User: What is the target, and where does the binder sit on it?

Reply: The target is eL18, a large ribosomal subunit protein from unclassified Candidatus Micrarchaeota. The 71-residue minibinder is modelled against a helical face, its adjoining loops and the target's C-terminal strand. Every structure and binding outcome here comes from computation rather than measurement.

User: The target sequence is: MVKKGPENIQTRKLAANLEATGRKNKSGLWERVASILNKPSRSRCEVNLDRLDKITKEGDTAVVAGKILGNGALTHKLTIAYWKASASALEKIKASGSKAMTLAEMAEKNPKGSKTILVK

The starting binder is: GPYYDRPVSPAERAEALRIAREVFPDRDDIDEAEVVPAPSPGNLFVDLPDGWVLALAAEGDTYEPGPFRVA

Co-folded model of the target and the binder:
């Protein structure tokens, strides 16, 4: 049994919001993200910029169902949505000319989750 | 609360794979897919071995804009 805390409540609220977005817009992507966020935190990915760079191409939109860490660099421009990101990761993303936003912000701008790669 | 998998019946799995074959007519690995419940009641995910995912509504219809890829 996972013990509840204030941070888990905020994540569950985010997951509920994304689930609702997925239902309303018939988006499997946002339902899958909601499913991941509702699992224990150990099930959420921690992805470094090196890995993110390897699995994407110039102009891709990546939805990270987890935390972005700052090791490595991006060699092409991305649009990236995340649950959490280290300060160093955000600085490097900005320096690469890429865009970063939260999952909630991406769901508002792209409610169907079209043309995205889900990173988990 | 903990989240746990709801059982997916053999009939639900069979219907999900039938639809997946229609969406991916050139694939020969559909039988290897995992079929798991989605958060919305009655909805399912079909997870293919290469990371492609098909989301299905309770009535067996596919979600739009269609399948997505997990990496």
């Amino acid at each position: 049994m996972v013990k509840k805390g204030p941070e888990n409540i905020q994540t569950r609220k985010l997951a509920a919001n994304l689930e609702a977005t997925g239902r309303k817009n018939k988006s499997g992507l946002w339902e899958r993200v909601a499913s991941i966020l509702n699992k224990p935190s150990r099930s959420r990915c921690e992805v470094n910029l090196d890995r993110l760079d390897k699995i994407t191409k110039e102009g891709d939109t990546a939805v990270v169902a987890g935390k972005i860490l700052g090791n490595g660099a991006l060699t092409h421009k991305l649009t990236i949505a995340y649950w959490k990101a280290s300060a160093s990761a955000l600085e490097k993303i900005k320096a690469s000319g890429s865009k970063a936003m939260t999952l909630a912000e991406m769901a508002e701008k792209n409610p169907k989750g079209s043309k995205t790669i889900l990173v988990k | 609360g903990p989240y746990y998998d709801r059982p997916v019946s053999p009939a639900e799995r069979a219907e999900a794979l039938r639809i997946a074959r229609e969406v991916f007519p050139d694939r020969d690995d559909i039988d290897e897919a995992e079929v798991v419940p989605a958060p919305s009641p009655g909805n399912l995910f079909v997870d293919l071995p290469d990371g492609w995912v098909l989301a299905l509504a309770a009535e067996g219809d596919t979600y739009e804009p269609g399948p997505f890829r997990v990496a």

Each candidate is compared with the parent sequence, meaning the best design so far. Binder Y3 packs against target N38 and hydrogen-bonds to it. Would Y3H be predicted to bind less well?

Reply: No, about as well, so Y3 stays. H3 makes no lasting contact with the target, which suggests that this loop's link to N38 contributes little.

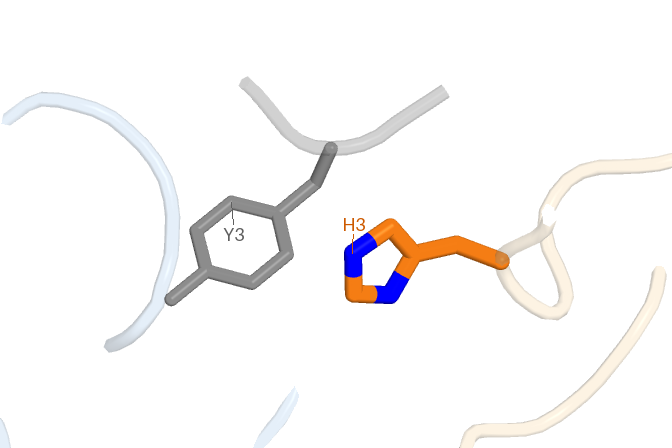
Y3H is shown with the old binder laid onto the new pose, the old side chain gray and the new one orange, while target residues, blue in other close-ups, are too distant to appear. The close-ups each come from a single predicted structure, whose polar contacts are dashed; the text counts only contacts that most of the models share.

User: Binder N43, in a loop, hydrogen-bonds to target E31. Is N43K predicted to improve on the parent sequence?

Reply: No, it is a predicted step backward, and N43 stays. The candidate cannot be placed reliably on the target. Lysine could in principle pair with glutamate, but the short, neutral amide probably fits this spot better.

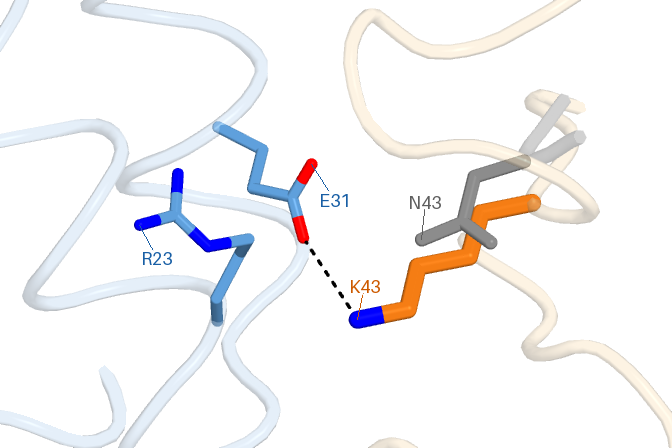
N43K is shown with target R23 and E31.

User: Binder G66, in the fourth strand, has no stable target contact. Which direction does binding move with G66D?

Reply: Sharply upward in the prediction, and G66D enters the parent sequence. D66 hydrogen-bonds to the backbone of target G28 and forms a salt bridge with target K112, so one carboxylate probably anchors two separate parts of the target chain. Binder E59 also gains a salt bridge to target K26, and binder E64 packs against that lysine, while binder Y63 loses its packing against target K26, S27 and G28.

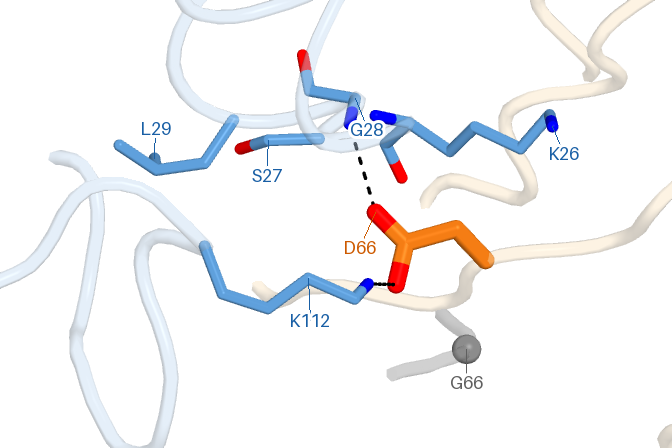
G66D is shown with target K26, S27, G28, L29 and K112.

User: Binder A33, in a loop, has no regular target contact, and A55, in the third strand, just grazes target G28. Would A33V with A55F bind less well than the parent sequence?

Reply: No, it is predicted to bind better, and both substitutions carry forward. V33 stays off the target, while F55 lies across target K26, S27, G28 and E31. Glycine leaves backbone exposed for a flat ring to cover, making F55 the likelier contributor, though this candidate alone cannot separate the two.

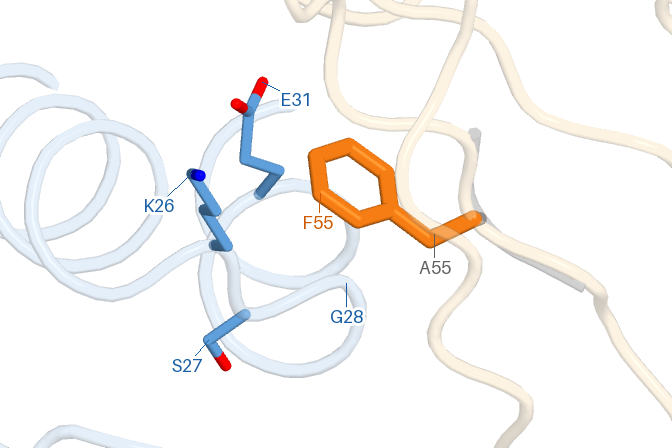
A55F is shown with target K26, S27, G28 and E31.

User: Binder P2, in the N-terminal loop, makes no lasting target contact. Is P2F a predicted improvement?

Reply: No, it comes out roughly equal, and P2 stays. F2 rests against target S35 and N38, but these small polar helix residues probably give a ring little hydrophobic surface to bury.

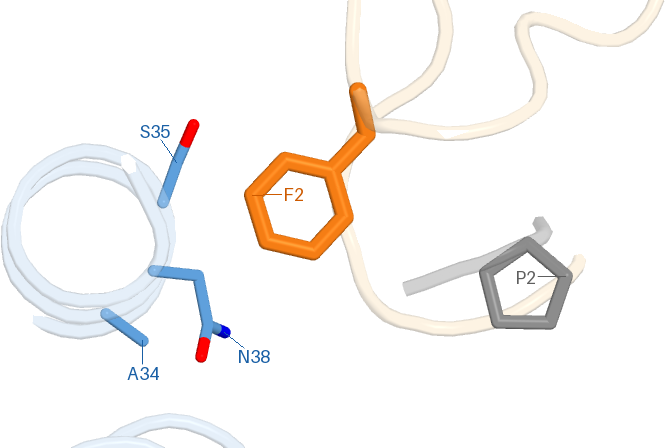
P2F is shown with target A34, S35 and N38, the old binder laid onto the new pose.

User: Binder E64, in the fourth strand, packs against target K26 and forms a salt bridge with it. Which way does binding move with E64G?

Reply: Predicted binding stays flat, and E64 is kept. Glycine gives up both contacts. They may be dispensable because binder E59 also pairs with that lysine.

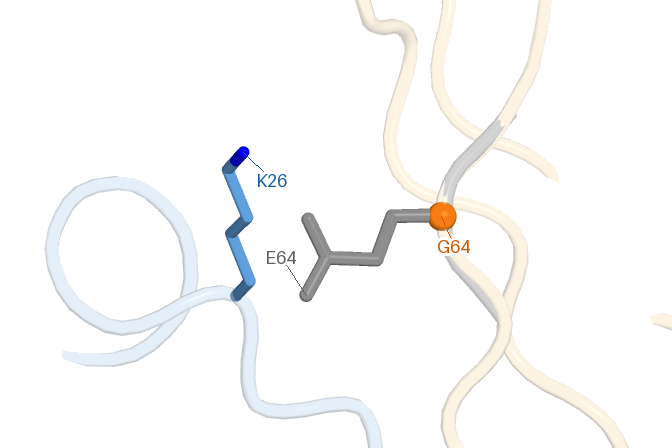
E64G is shown with target K26.

User: Binder A38, in a loop, only brushes target E31. Would A38Y weaken binding?

Reply: Yes, it is predicted to bind less well, so A38 stays. Y38 packs against target E31 and hydrogen-bonds to its backbone and side chain. However, binder P39 loses target E19, and binder S40 loses both its packing against target R23 and its backbone hydrogen bond to E31. The bulky ring seems to gain contacts by displacing its own loop.

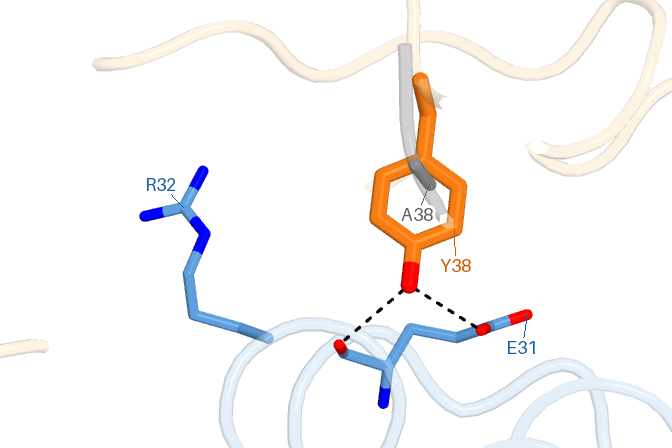
A38Y is shown with target E31 and R32.

User: Binder L48, in the second strand, has no stable contact with the target. Does L48F improve on the parent sequence?

Reply: Yes, it is a predicted improvement and carries forward. F48 also stays off the target, so the contacts do not explain the gain. Better packing within the binder is one possibility.

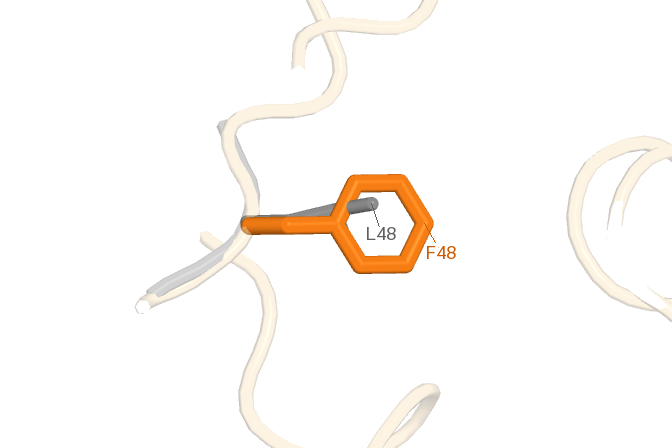
L48F is shown, with no target residue near enough to draw.

User: Binder A38 grazes target E31, while F45, in the second strand, lies against target G28, E31 and R32. Where does binding go with A38G and F45L together?

Reply: Steeply downward in the prediction, and neither is kept. Neither new residue holds a target contact. Binder P39 also loses target E19, and binder A71 loses its backbone hydrogen bond to target R51. Removing the ring from the helix is a plausible cause, but glycine may also loosen the loop.

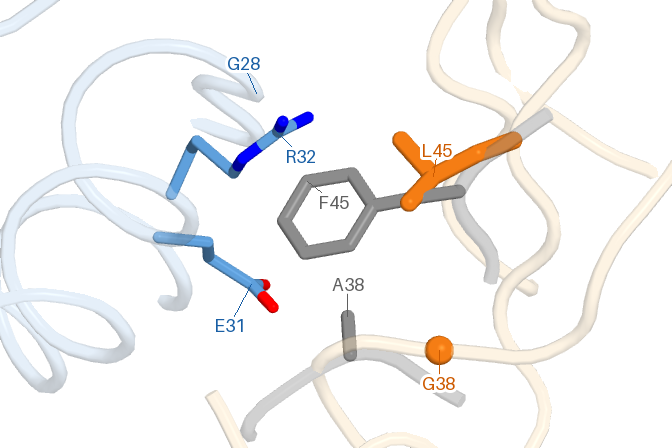
F45L and A38G are shown with target G28, E31 and R32.

User: Binder N43 hydrogen-bonds to target E31, and F68, in the fourth strand, covers target G28, L29 and R32. Would N43I with F68K bind less well?

Reply: Yes, far less well by prediction, and both are dropped. No dependable bound arrangement emerges. Isoleucine cannot make the amide's hydrogen bond, and lysine would replace a hydrophobic ring with positive charge near target R32. Either or both could be responsible.

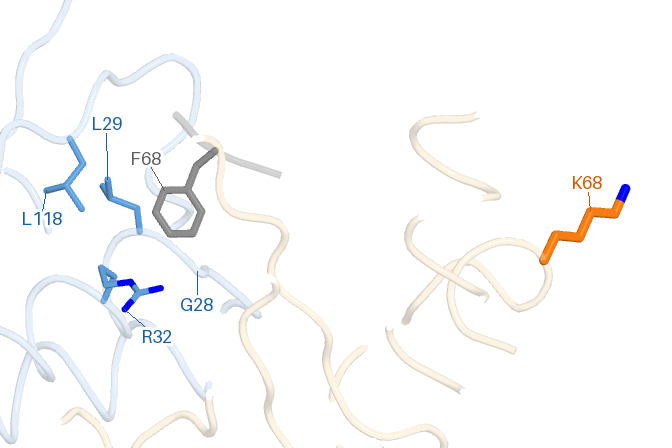
F68K is shown with target G28, L29, R32 and L118, the candidate laid onto the earlier design's pose.

User: Binder D66 links the backbone of target G28 with the charge of target K112. Is D66W expected to be an improvement?

Reply: No, the prediction is a step backward, and D66 stays. W66 leans against target K26 and K112, but the hydrogen bond and salt bridge are gone, as is binder E64's packing against K26. Contact with the lysines apparently cannot replace those polar interactions.

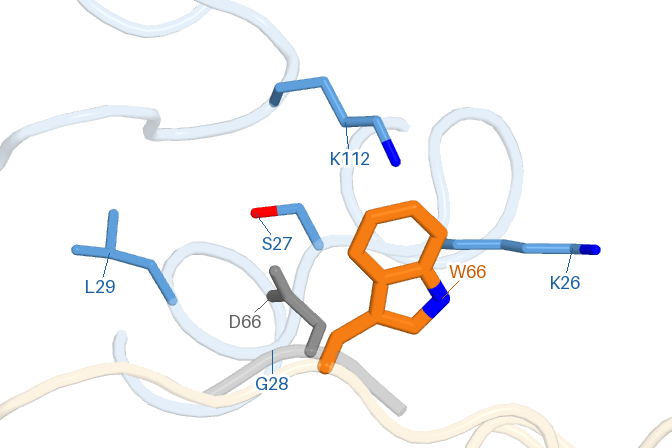
D66W is shown with target K26, S27, G28, L29 and K112.

User: Which direction does binding move if that same aspartate, paired with target G28 and K112, is lengthened by D66E?

Reply: Predicted binding moves downward, so D66 stays again. E66 keeps the hydrogen bond to G28 but misses the salt bridge, and binder E64 no longer packs against target K26. Negative charge alone seems insufficient: the extra methylene probably prevents the carboxylate from meeting both partners at once.

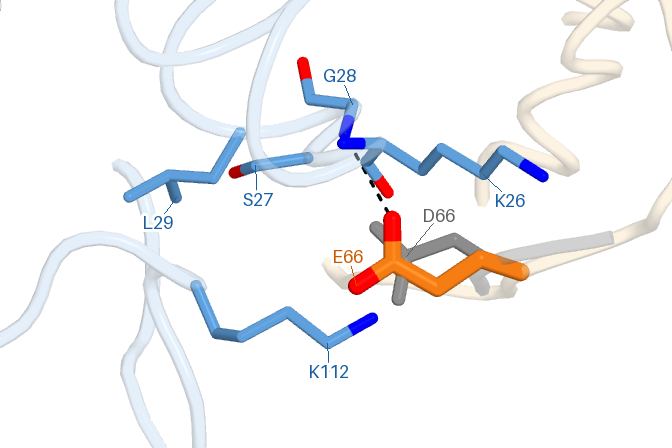
D66E is shown with target K26, S27, G28, L29 and K112.

User: Binder F45 sits against target G28, E31 and R32. Would F45W bind less well than the parent sequence?

Reply: Yes, the predicted loss is large, and F45 stays. W45 touches target E31, R32 and S35 but leaves G28, while binder P39 loses its contact with S35. The larger ring appears to shift along the helix. Together with the candidate containing F45L, this suggests a space sized for phenylalanine.

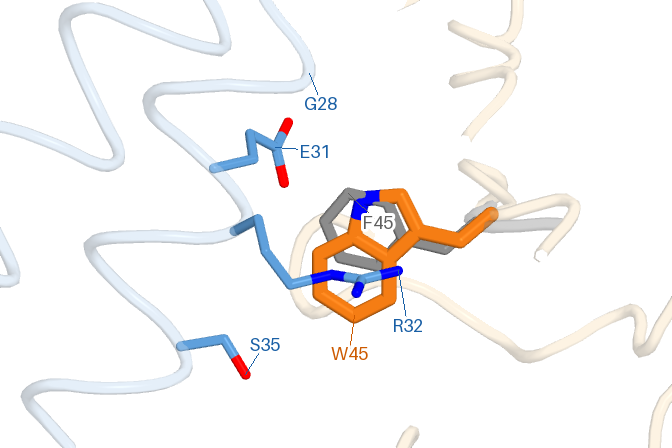
F45W is shown with target G28, E31, R32 and S35.

User: Binder E32 lies in a loop with no lasting target contact. Is E32D an improvement?

Reply: No, it is predicted to be roughly equal, and E32 stays. D32 makes no stable contact either, and shortening the side chain while keeping its charge probably changes little for the target.

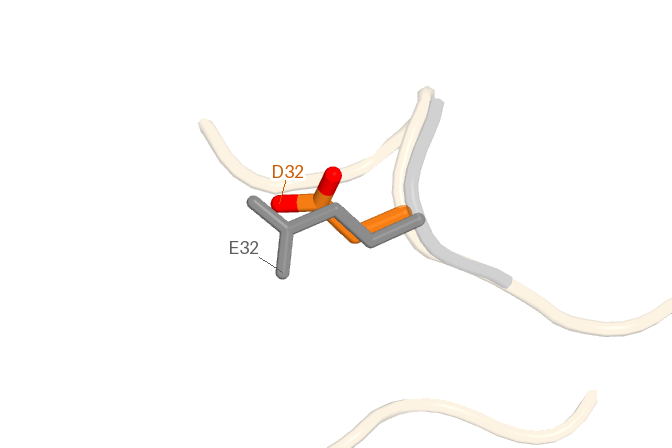
E32D is shown, with no target residue within drawing range.

User: Binder F55 spans target K26, S27, G28 and E31. Which way does binding move with F55S?

Reply: Far downward in the prediction, so F55 stays. S55 only skims G28. Binder F45 also loses G28, and the salt bridges from binder E64 to target K26 and from binder D66 to target K112 disappear. With V33 still present, this isolates the importance of F55, which seems to support neighbouring contacts as well as making its own.

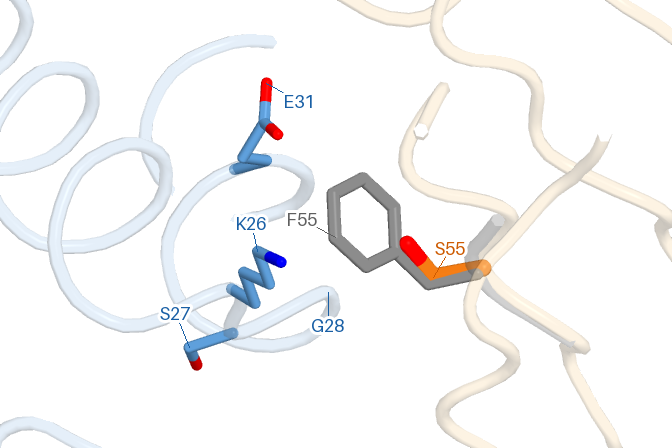
F55S is shown with target K26, S27, G28 and E31.

User: Binder F55 covers that same patch. The binder's terminal A71 touches target I55, and its backbone hydrogen-bonds to target R51, L118 and K120. Would F55L with A71N bind less well?

Reply: Yes, predicted binding is weaker, and neither is kept. Binder L55 reaches the same four residues as the ring, but binder F45 loses target G28. N71 keeps the backbone pairing with L118 and K120 and touches target I117, while losing target R51 and I55. Both positions may fit less snugly, and their effects cannot be separated.

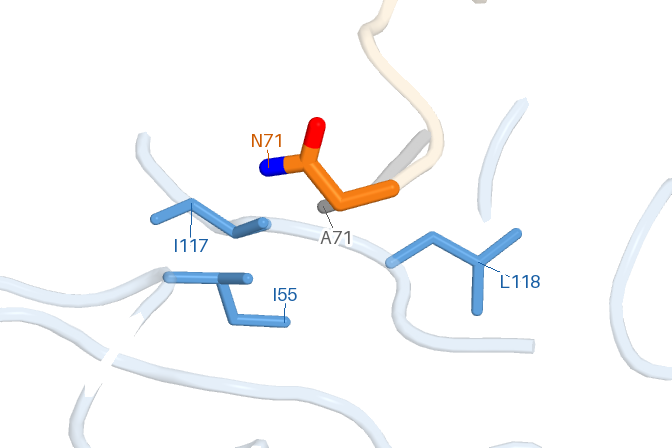
A71N is shown with target I55, I117 and L118.

User: Binder A38 lightly touches target E31, and binder E64 has packing and a salt bridge with target K26. Is A38K with E64N a predicted improvement?

Reply: No, it is a large predicted step backward, and both are dropped. K38 forms salt bridges with target E19 and E31 and packs against E31, but binder P39 loses its packing against target E19, E31 and S35. N64 touches K26 without the salt bridge. Since E64G is tolerated and A38Y also disturbs this loop, crowding at binder position 38 is the likelier cause, though it is not isolated here.

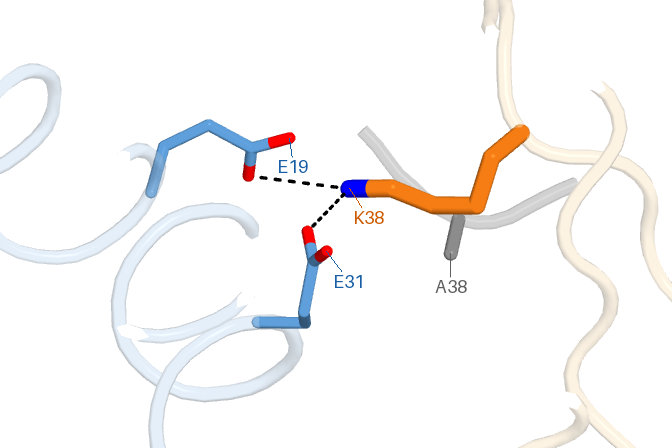
A38K is shown with target E19 and E31.

User: Binder F55 covers target K26, S27, G28 and E31, while binder R69, in the fourth strand, rests against target I117 and pairs backbones with target L118. Where does binding go with F55L and R69V?

Reply: Downward, as modelled, so the parent sequence stands. Binder L55 keeps three of its partners but loses E31. V69 keeps the backbone hydrogen bond but no longer reaches I117. Both smaller side chains give up packing, and either could account for the decline.

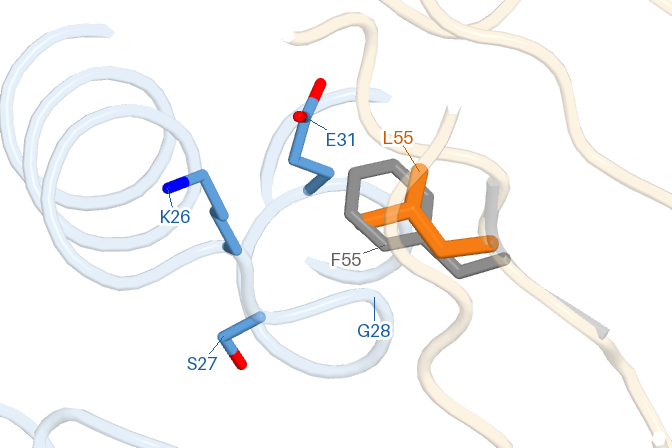
F55L is shown with target K26, S27, G28 and E31.

User: Which design is best overall?

Reply: It carries A33V, L48F, A55F and G66D. It is predicted to bind far better than the starting binder, and its interface is modelled with confidence.

Its sequence is: GPYYDRPVSPAERAEALRIAREVFPDRDDIDEVEVVPAPSPGNLFVDFPDGWVLFLAAEGDTYEPDPFRVA

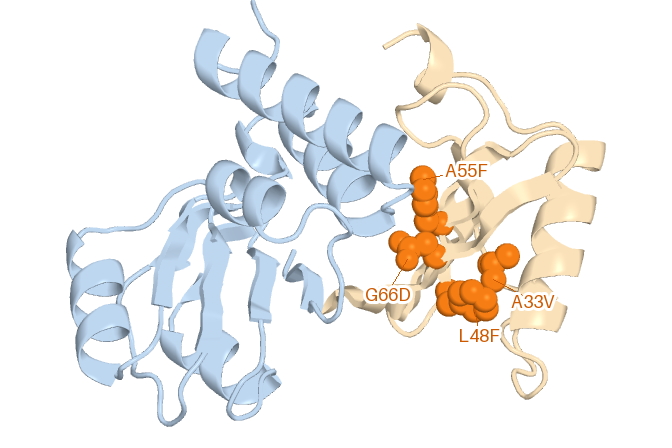
The whole final complex is shown with the target pale blue, the binder pale orange and the side chains that differ from the start as orange spheres.

User: What does this target want from a binder?

Reply: The predictions favor phenylalanines at binder positions 45, 55 and 68, clustered around target G28, although F68 is changed only alongside another substitution. They favor aspartate at 66, with the reach to meet both the G28 backbone and target K112. Phenylalanine at 48 also helps, without a direct contact.

Around this core, the favored design has binder S40 and N43 hydrogen-bonding to target E31, binder D47 paired with target R32, and binder R69 and A71 pairing backbones with the target's C-terminal strand. Alanine at binder position 38 appears to leave P39 and S40 room to sit against the helices.

The predictions argue against bulk at binder position 38, lysine at 43, resizing the ring at 45, a small polar residue at 55, and glutamate or tryptophan at 66. The single substitutions at 2, 3, 32 and 64 make little difference. A new contact is best weighed against the neighbouring contacts it displaces.